The starting design was a 68-residue minibinder, modelled with two of its helices lying against a largely helical patch of a bacterial DUF488 domain-containing protein.

Target sequence: MPVALKRAYDKPSLSDGQRVLVDRLWPRGISKDKARIDQWLKNLAPSDTLRKWFHANGNWNVFKKRYFKELSTGEASADLETLYHLLSEHPKVTLVYSSKNTEQNNAVALKELLEGMKKPPTSSGPAKAAAASGRVAKRRPVS

Starting binder sequence: NAKRRKKRIAFIFRLFYRRMPKQAPNPKAKRQYRIFRRAIRRARDERGLRRAERLGQRFLSLLLDLQD

Folding the sequences together gives this model.
């Protein structure tokens, strides 16, 4: 299921659909009225320890693996479950983030995780959802 | 409540299990996932849920090739 990304500092659009902030802290200098955030899931933010580790080491693949493990328990897992259900309830969801690094941030990692998923099936079964998750063309790599 | 938490734990590790089928299968991770599945189905209290969650975490470490 496609998930969009947008920096918090870029202008919101009605075409963004559900706007979900995935940072721990509110974006500086943006009022709640102007940000138009529909859901703030702050427990999806990486831990301070992991964020600092990535800043010092720069290893994106290791960051993603450690981040996914953080998402698997505690309040992070509750927010991940909420986000998954928002994707099934809305035709468009946009993850909003503040990082200057538009290629390597938690929202990008979340998009990669979630695009391997389908909406919870009511009758079709999970096999169709799993088959669609293997496609790479959705992201158009920018390396 | 424990019933909701049980459902979440089962959901979250199933999510990871289903998202990485294309790469070469990891037999250790697959066996660990089956151990997790049995534990989460049998969990009836917080102690059982914590045990199942630890087994799920071990599965995820194996799947992601982490040292822990």
């Amino acid at each position: 299921m496609p998930v969009a990304l947008k920096r918090a500092y870029d202008k919101p659009s009605l075409s963004d659909g559900q706007r979900v902030l995935v940072d721990r802290l509110w974006p500086r200098g943006i009022s709640k009225d102007k940000a138009r955030i529909d859901q703030w899931l702050k427990n999806l933010a990486p831990s301070d320890t992991l964020r600092k580790w990535f800043h010092a080491n720069g290893n994106w693949n290791v960051f993603k693996k450690r981040y996914f493990k953080e998402l698997s328990t505690g309040e992070a897992s509750a927010d991940l479950e909420t986000l998954y259900h928002l994707l099934s309830e809305h035709p468009k969801v946009t993850l909003v983030y503040s990082s200057k690094n538009t290629e390597q941030n938690n929202a990008v990692a979340l998009k990669e995780l979630l695009e391997g998923m389908k909406k919870p099936p009511t009758s079709s079964g999970p096999a169709k959802a799993a088959a669609a998750s293997g496609r790479v063309a959705k992201r158009r790599p920018v390396s | 409540n424990a019933k909701r938490r049980k459902k979440r734990i089962a959901f979250i590790f199933r999510l990871f299990y289903r998202r990485m089928p294309k790469q070469a299968p990891n037999p250790k991770a697959k066996r660990q996932y089956r151990i997790f599945r049995r534990a989460i189905r049998r969990a009836r209290d917080e102690r059982g849920l914590r045990r199942a969650e630890r087994l799920g975490q071990r599965f995820l470490s194996l799947l992601l090739d982490l040292q822990d």

The structures were computed, and every change in binding reflects a prediction model's assessment of the interface, not a measurement.

On binder helix 1, R8 formed a salt bridge with target E81, while F11, I12, L15 and F16 covered a surface that included target F68, L80, Y84, L113 and M117. On binder helix 4, L60, L64 and L66 lay along target K65, F68 and K69, and binder Q57 and S61 hydrogen-bonded to target S72 and K69, respectively.

## Mutant 1: L64G

The binder carried L64G, and predicted affinity fell far below that of the starting design. L64 had rested against target K65 and F68, with a backbone hydrogen bond to K65. The mutant could not be placed reliably, perhaps because glycine both removes the packing side chain and loosens a helix.

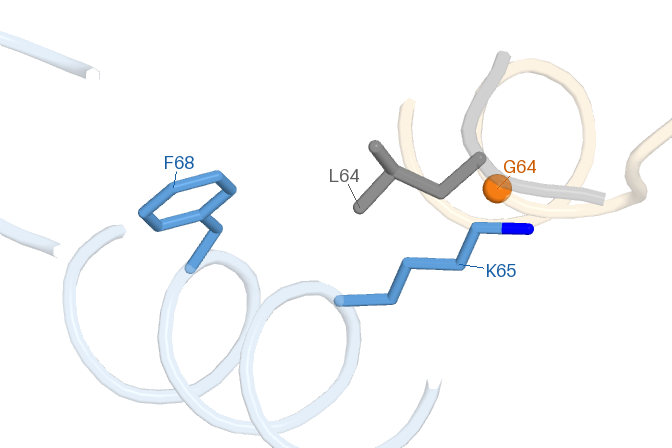
L64G overlaid on the earlier pose beside target K65 and F68, with the old side chain gray, the new residue orange and the target blue. Each close-up shows one of several predicted models, with close polar atoms joined by dashes; the discussion ignores those that don't recur across predictions.

## Mutant 2: E53H, L60F, L64Q, L66D

With E53H, L60F, L64Q and L66D, the binder was expected to bind much less tightly. E53 had met target T73, and the leucines had covered target K65, F68 and K69. No dependable pose emerged. Making two leucines polar plausibly spoiled that packing, though no single mutation could be blamed.

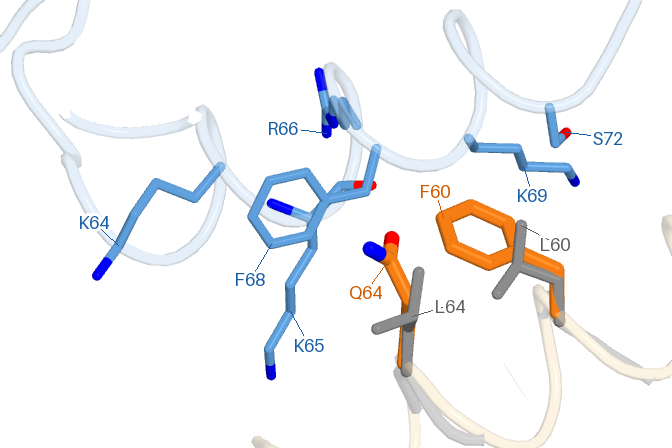
L64Q and L60F overlaid on the earlier pose, near target K65, F68 and K69.

## Mutant 3: E53R

E53R was worth a look because it sharply impaired predicted binding. Glutamate had leaned on target T73, which arginine only grazed. The binder shifted, pulling its F16 off target F68 and S72 and its R19 off target G116, so the cost may have fallen largely on helix 1.

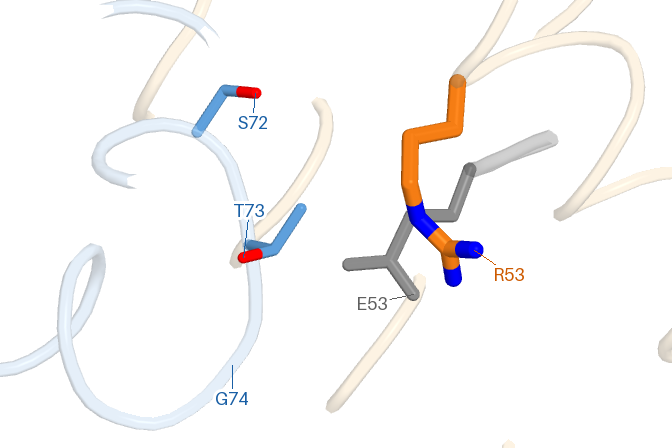
E53R beside target S72, T73 and G74.

## Mutant 4: L60N

Given L60N, the model expected diminished binding. Leucine had lain along target K69, whereas the polar asparagine merely brushed target F68, K69 and S72. The pose moved, and binder L64 lost its backbone hydrogen bond to target K65. Leucine was probably the better partner for the lysine's hydrocarbon stem.

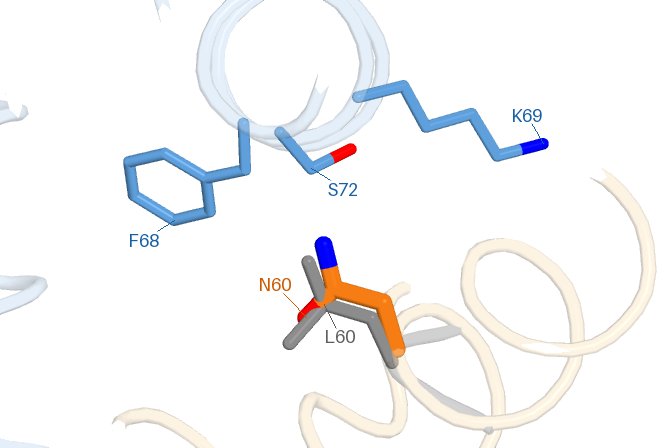
L60N near target F68, K69 and S72, with the old binder overlaid on the new pose.

## Mutant 5: F11Y

This mutant carried F11Y, and computed affinity dropped steeply. F11 had sat against target E81 and Y84. Tyrosine kept E81 and hydrogen-bonded to target H85 but left Y84, while binder F16 slid off target F68. The new bond apparently did not repay the lost aromatic packing.

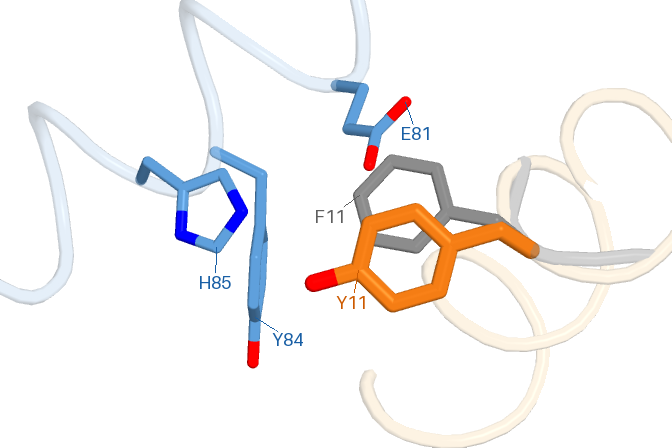
F11Y near target E81, Y84 and H85, with the old binder overlaid on the new pose.

## Mutant 6: F16S, R19L, L64K, L66H

With F16S, R19L, L64K and L66H, far weaker binding was expected. The original residues had reached target F68, S72, L113, G116 and M117 from helix 1, and target K65, F68 and K69 from helix 4. The model found no trustworthy placement. Losing both hydrophobic partners of target F68 was a likely cause, although it was not isolated.

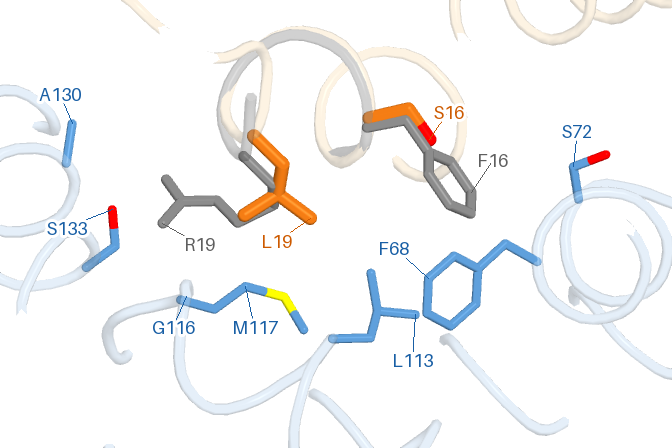
R19L and F16S overlaid on the earlier pose, near target F68, S72, L113, G116 and M117.

## Mutant 7: L60Y

L60Y deserved attention because it greatly weakened modelled binding. Tyrosine kept leucine's contact with target K69 and added target F68. However, the binder moved, its F16 lost F68, and its S61 lost the hydrogen bond to K69. The larger ring may have gained its contact at F16's expense.

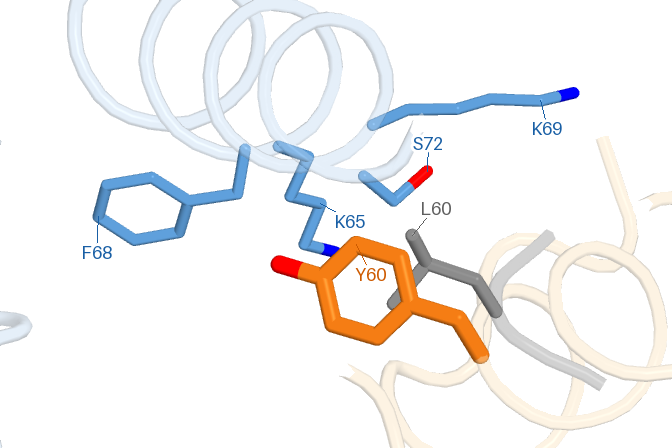
L60Y among target K65, F68, K69 and S72.

## Mutant 8: I12L

Given I12L, the model expected much poorer binding. Isoleucine had touched target S72, S77 and L80, but leucine kept only S72, and the shifted pose shed contacts on both binder helices. Since the two side chains are isomers, their shape seemed to matter here.

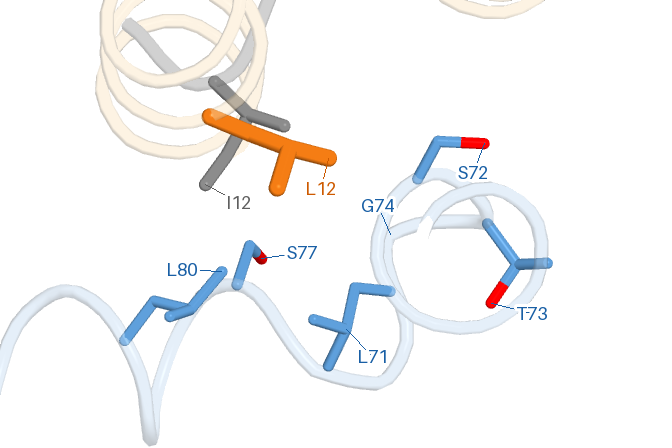
I12L near target S72, S77 and L80.

## Mutant 9: L15F

The binder took L15F, and predicted affinity increased. Leucine had contacted target M117, while phenylalanine reached target L80, Y84, L113 and L114, apparently filling a hydrophobic hollow more completely. In the adjusted pose, binder R19 hydrogen-bonded to the backbone of target L113, and binder Q57 to target K69, while binder E53 and Q57 stopped packing against target T73. This mutant became the working design.

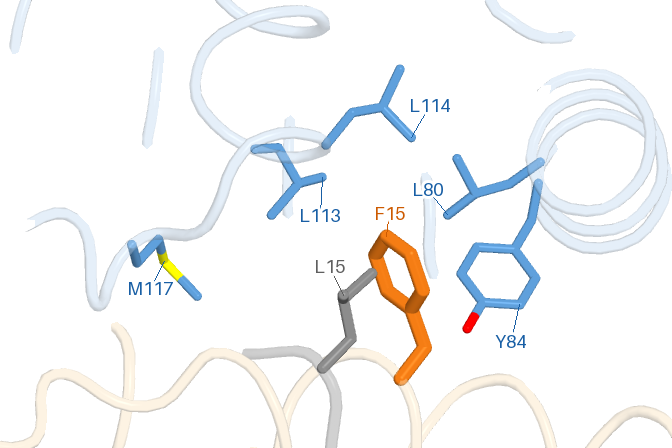
L15F among target L80, Y84, L113, L114 and M117.

## Mutant 10: R8M, P21A, K22L, D65E

With R8M, P21A, K22L and D65E, the binder was expected to hold far less tightly than the working design. Binder position 8 kept target A78 but lost S77, and positions 21 and 22 let go of target M117 and K118. Position 65 only skimmed target K65 either way. The mutations' separate effects could not be told apart.

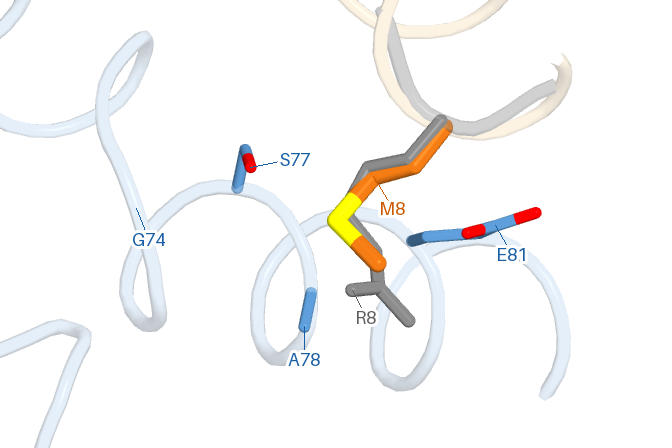
R8M near target S77, A78 and E81.

## Mutant 11: P25S

P25S was worth a look because it improved predicted binding. Neither residue, in binder helix 2, touched the target steadily, so any effect was presumably indirect, perhaps through easing proline's constraint on the backbone. As the pose shifted, binder F13 met target S72 and binder R18 met target M117, while other contacts lapsed, including binder I12 with target L80. P25S joined L15F in the working design.

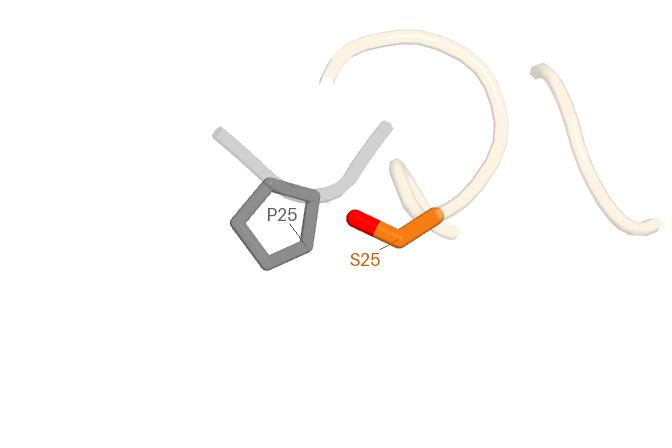
P25S with the old binder overlaid on the new pose and no target residue near enough to draw.

## Mutant 12: E53D

Given E53D, the model expected essentially unaltered binding. By now E53 only grazed target S72, T73 and G74, and the shorter aspartate made no lasting contact. It kept the charge, unlike the earlier arginine, and probably had little to lose. The working design retained E53.

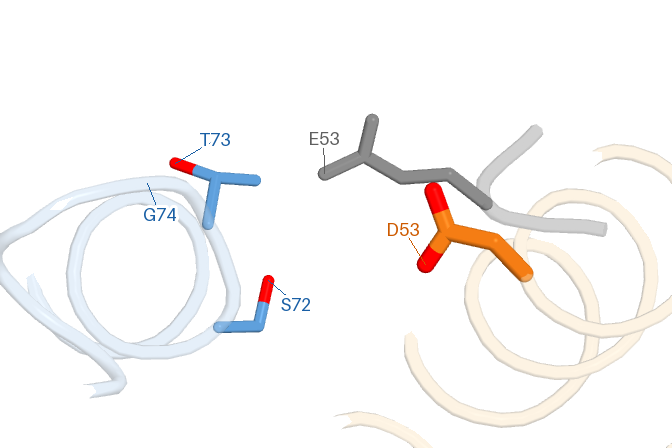
E53D beside target S72, T73 and G74.

## Mutant 13: L64I

This mutant carried L64I, and computed affinity decreased relative to the working design. Leucine had spanned target K65, F68 and K69, whereas isoleucine held only the lysines. Together with L64G, this suggested that reaching F68 was part of the leucine's value.

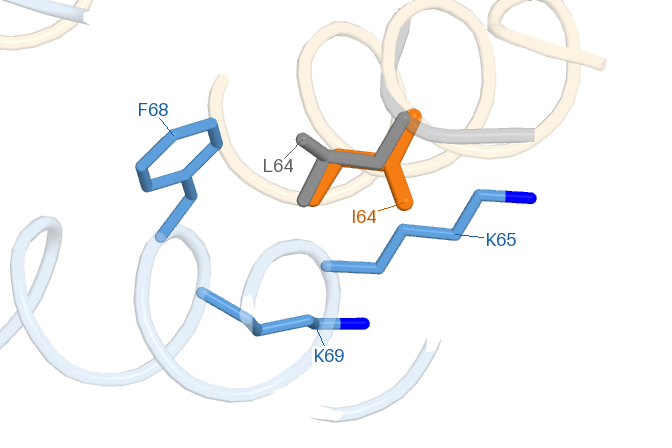
L64I near target K65, F68 and K69, with the old binder overlaid on the new pose.

## Mutant 14: I12R

With I12R, the binder was expected to bind much more weakly. Arginine kept isoleucine's contacts with target S72 and S77 and added hydrogen bonds to both. Yet binder R8, F13 and F15 lost target A78, S72 and M117, respectively. The long, charged side chain may have disturbed its neighbours.

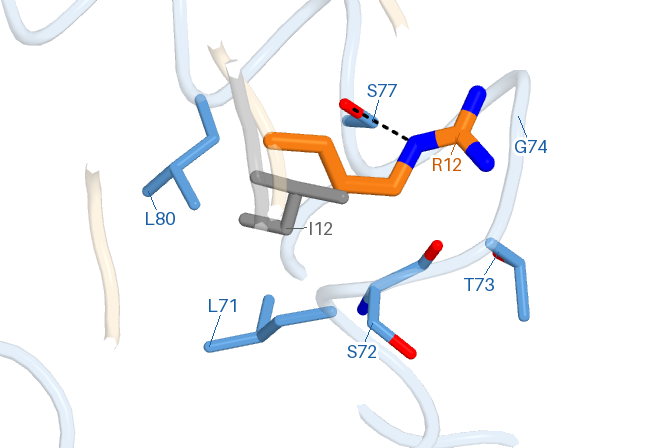
I12R near target S72, S77 and L80.

## Mutant 15: R8L

R8L merited a look because it hardly moved predicted binding. Arginine had by this stage rested only on target A78, and leucine added target S77 and E81. Gains elsewhere around target L80 came with losses at target M117, which may have cancelled them. The mutation was not kept.

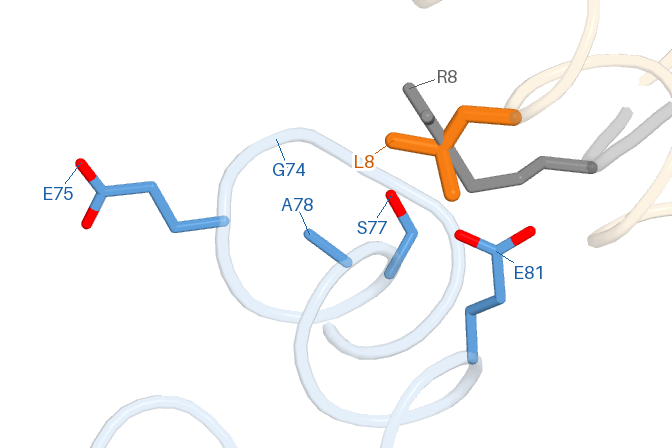
R8L near target S77, A78 and E81.

## Mutant 16: F11I

Given F11I, the model expected greatly diminished binding. Isoleucine lost the ring's contact with target Y84 and scarcely reached target E81. Binder R19 also lost its hydrogen bonds to the backbone of target E112 and L113. As with F11Y, leaving Y84 appeared costly.

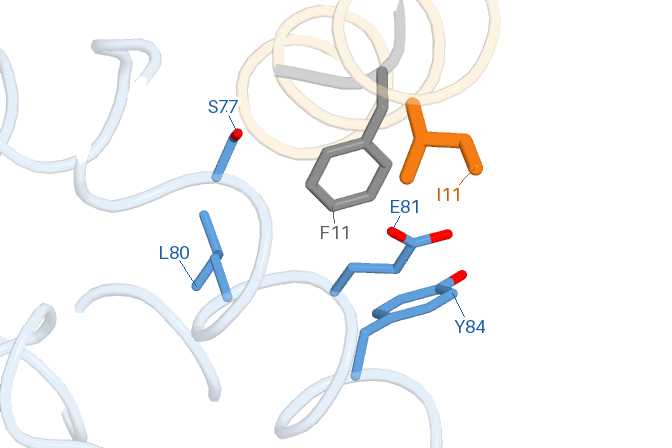
F11I near target L80, E81 and Y84.

## Mutant 17: K7R, R14H, R19A, Y33F

The binder took K7R, R14H, R19A and Y33F, and predicted affinity rose above that of the working design. R7 formed a salt bridge with target E81, where lysine had made no steady contact. A19 gave up arginine's hydrogen bonds but stayed against target L113 and M117, and binder M20 gained L113. Binder H14 and F33 had no regular target partner. The salt bridge or the rearranged packing could have helped, but neither was isolated. All four mutations were kept.

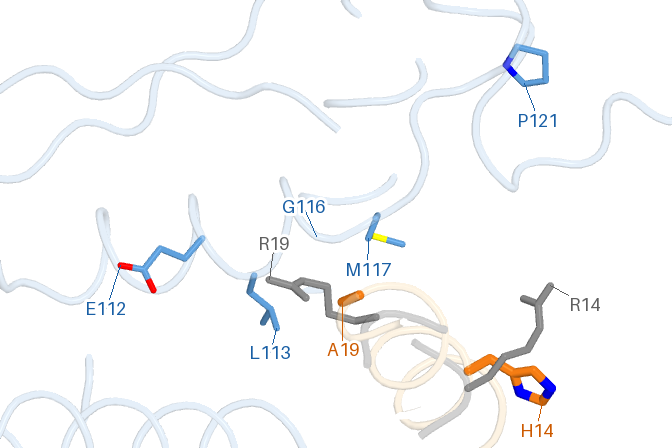
R19A and R14H near target E112, L113, G116, M117 and P121.

## The final design

Mutant 17 was the best overall, carrying K7R, R14H, L15F, R19A, P25S and Y33F. Its interface was confidently modelled, and its predicted binding was far better than at the start.

Final binder sequence: NAKRRKRRIAFIFHFFYRAMPKQASNPKAKRQFRIFRRAIRRARDERGLRRAERLGQRFLSLLLDLQD

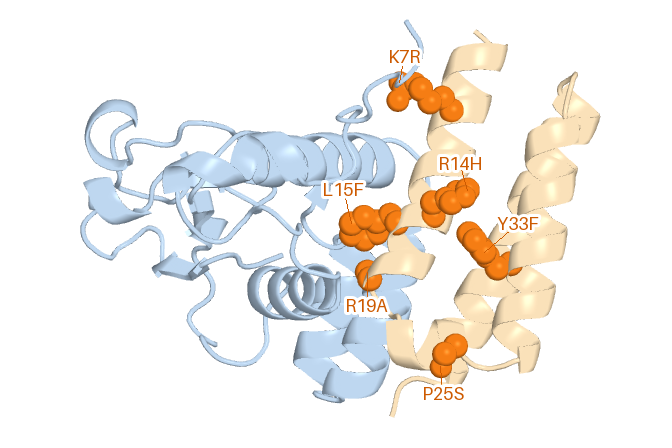
The whole final complex, with the target pale blue, the binder pale orange and side chains changed from the start as orange spheres.

The predictions favored a closely fitted hydrophobic face on binder helix 1. That meant phenylalanine at 11 against target Y84, isoleucine at 12 against target S72 and S77, and phenylalanine at 15 among target L80, Y84, L113, L114 and M117. Binder F16 bridged target F68 and L113, though it was never mutated alone. On helix 4 they favored leucines at 60 and 64, with Q57 and S61 supplying hydrogen bonds to target S72 and K69.

Away from the interface, serine was preferred to proline at binder position 25, while R7 and A19 were supported only as part of a group. Binder position 8 tolerated leucine, and 53 tolerated aspartate, although arginine there fared badly in the starting design. The predictions went against polar or truncated replacements for the helix 4 leucines, and against trading fitted packing for new hydrogen bonds. Even swapping leucine and isoleucine was unfavorable at binder positions 12 and 64.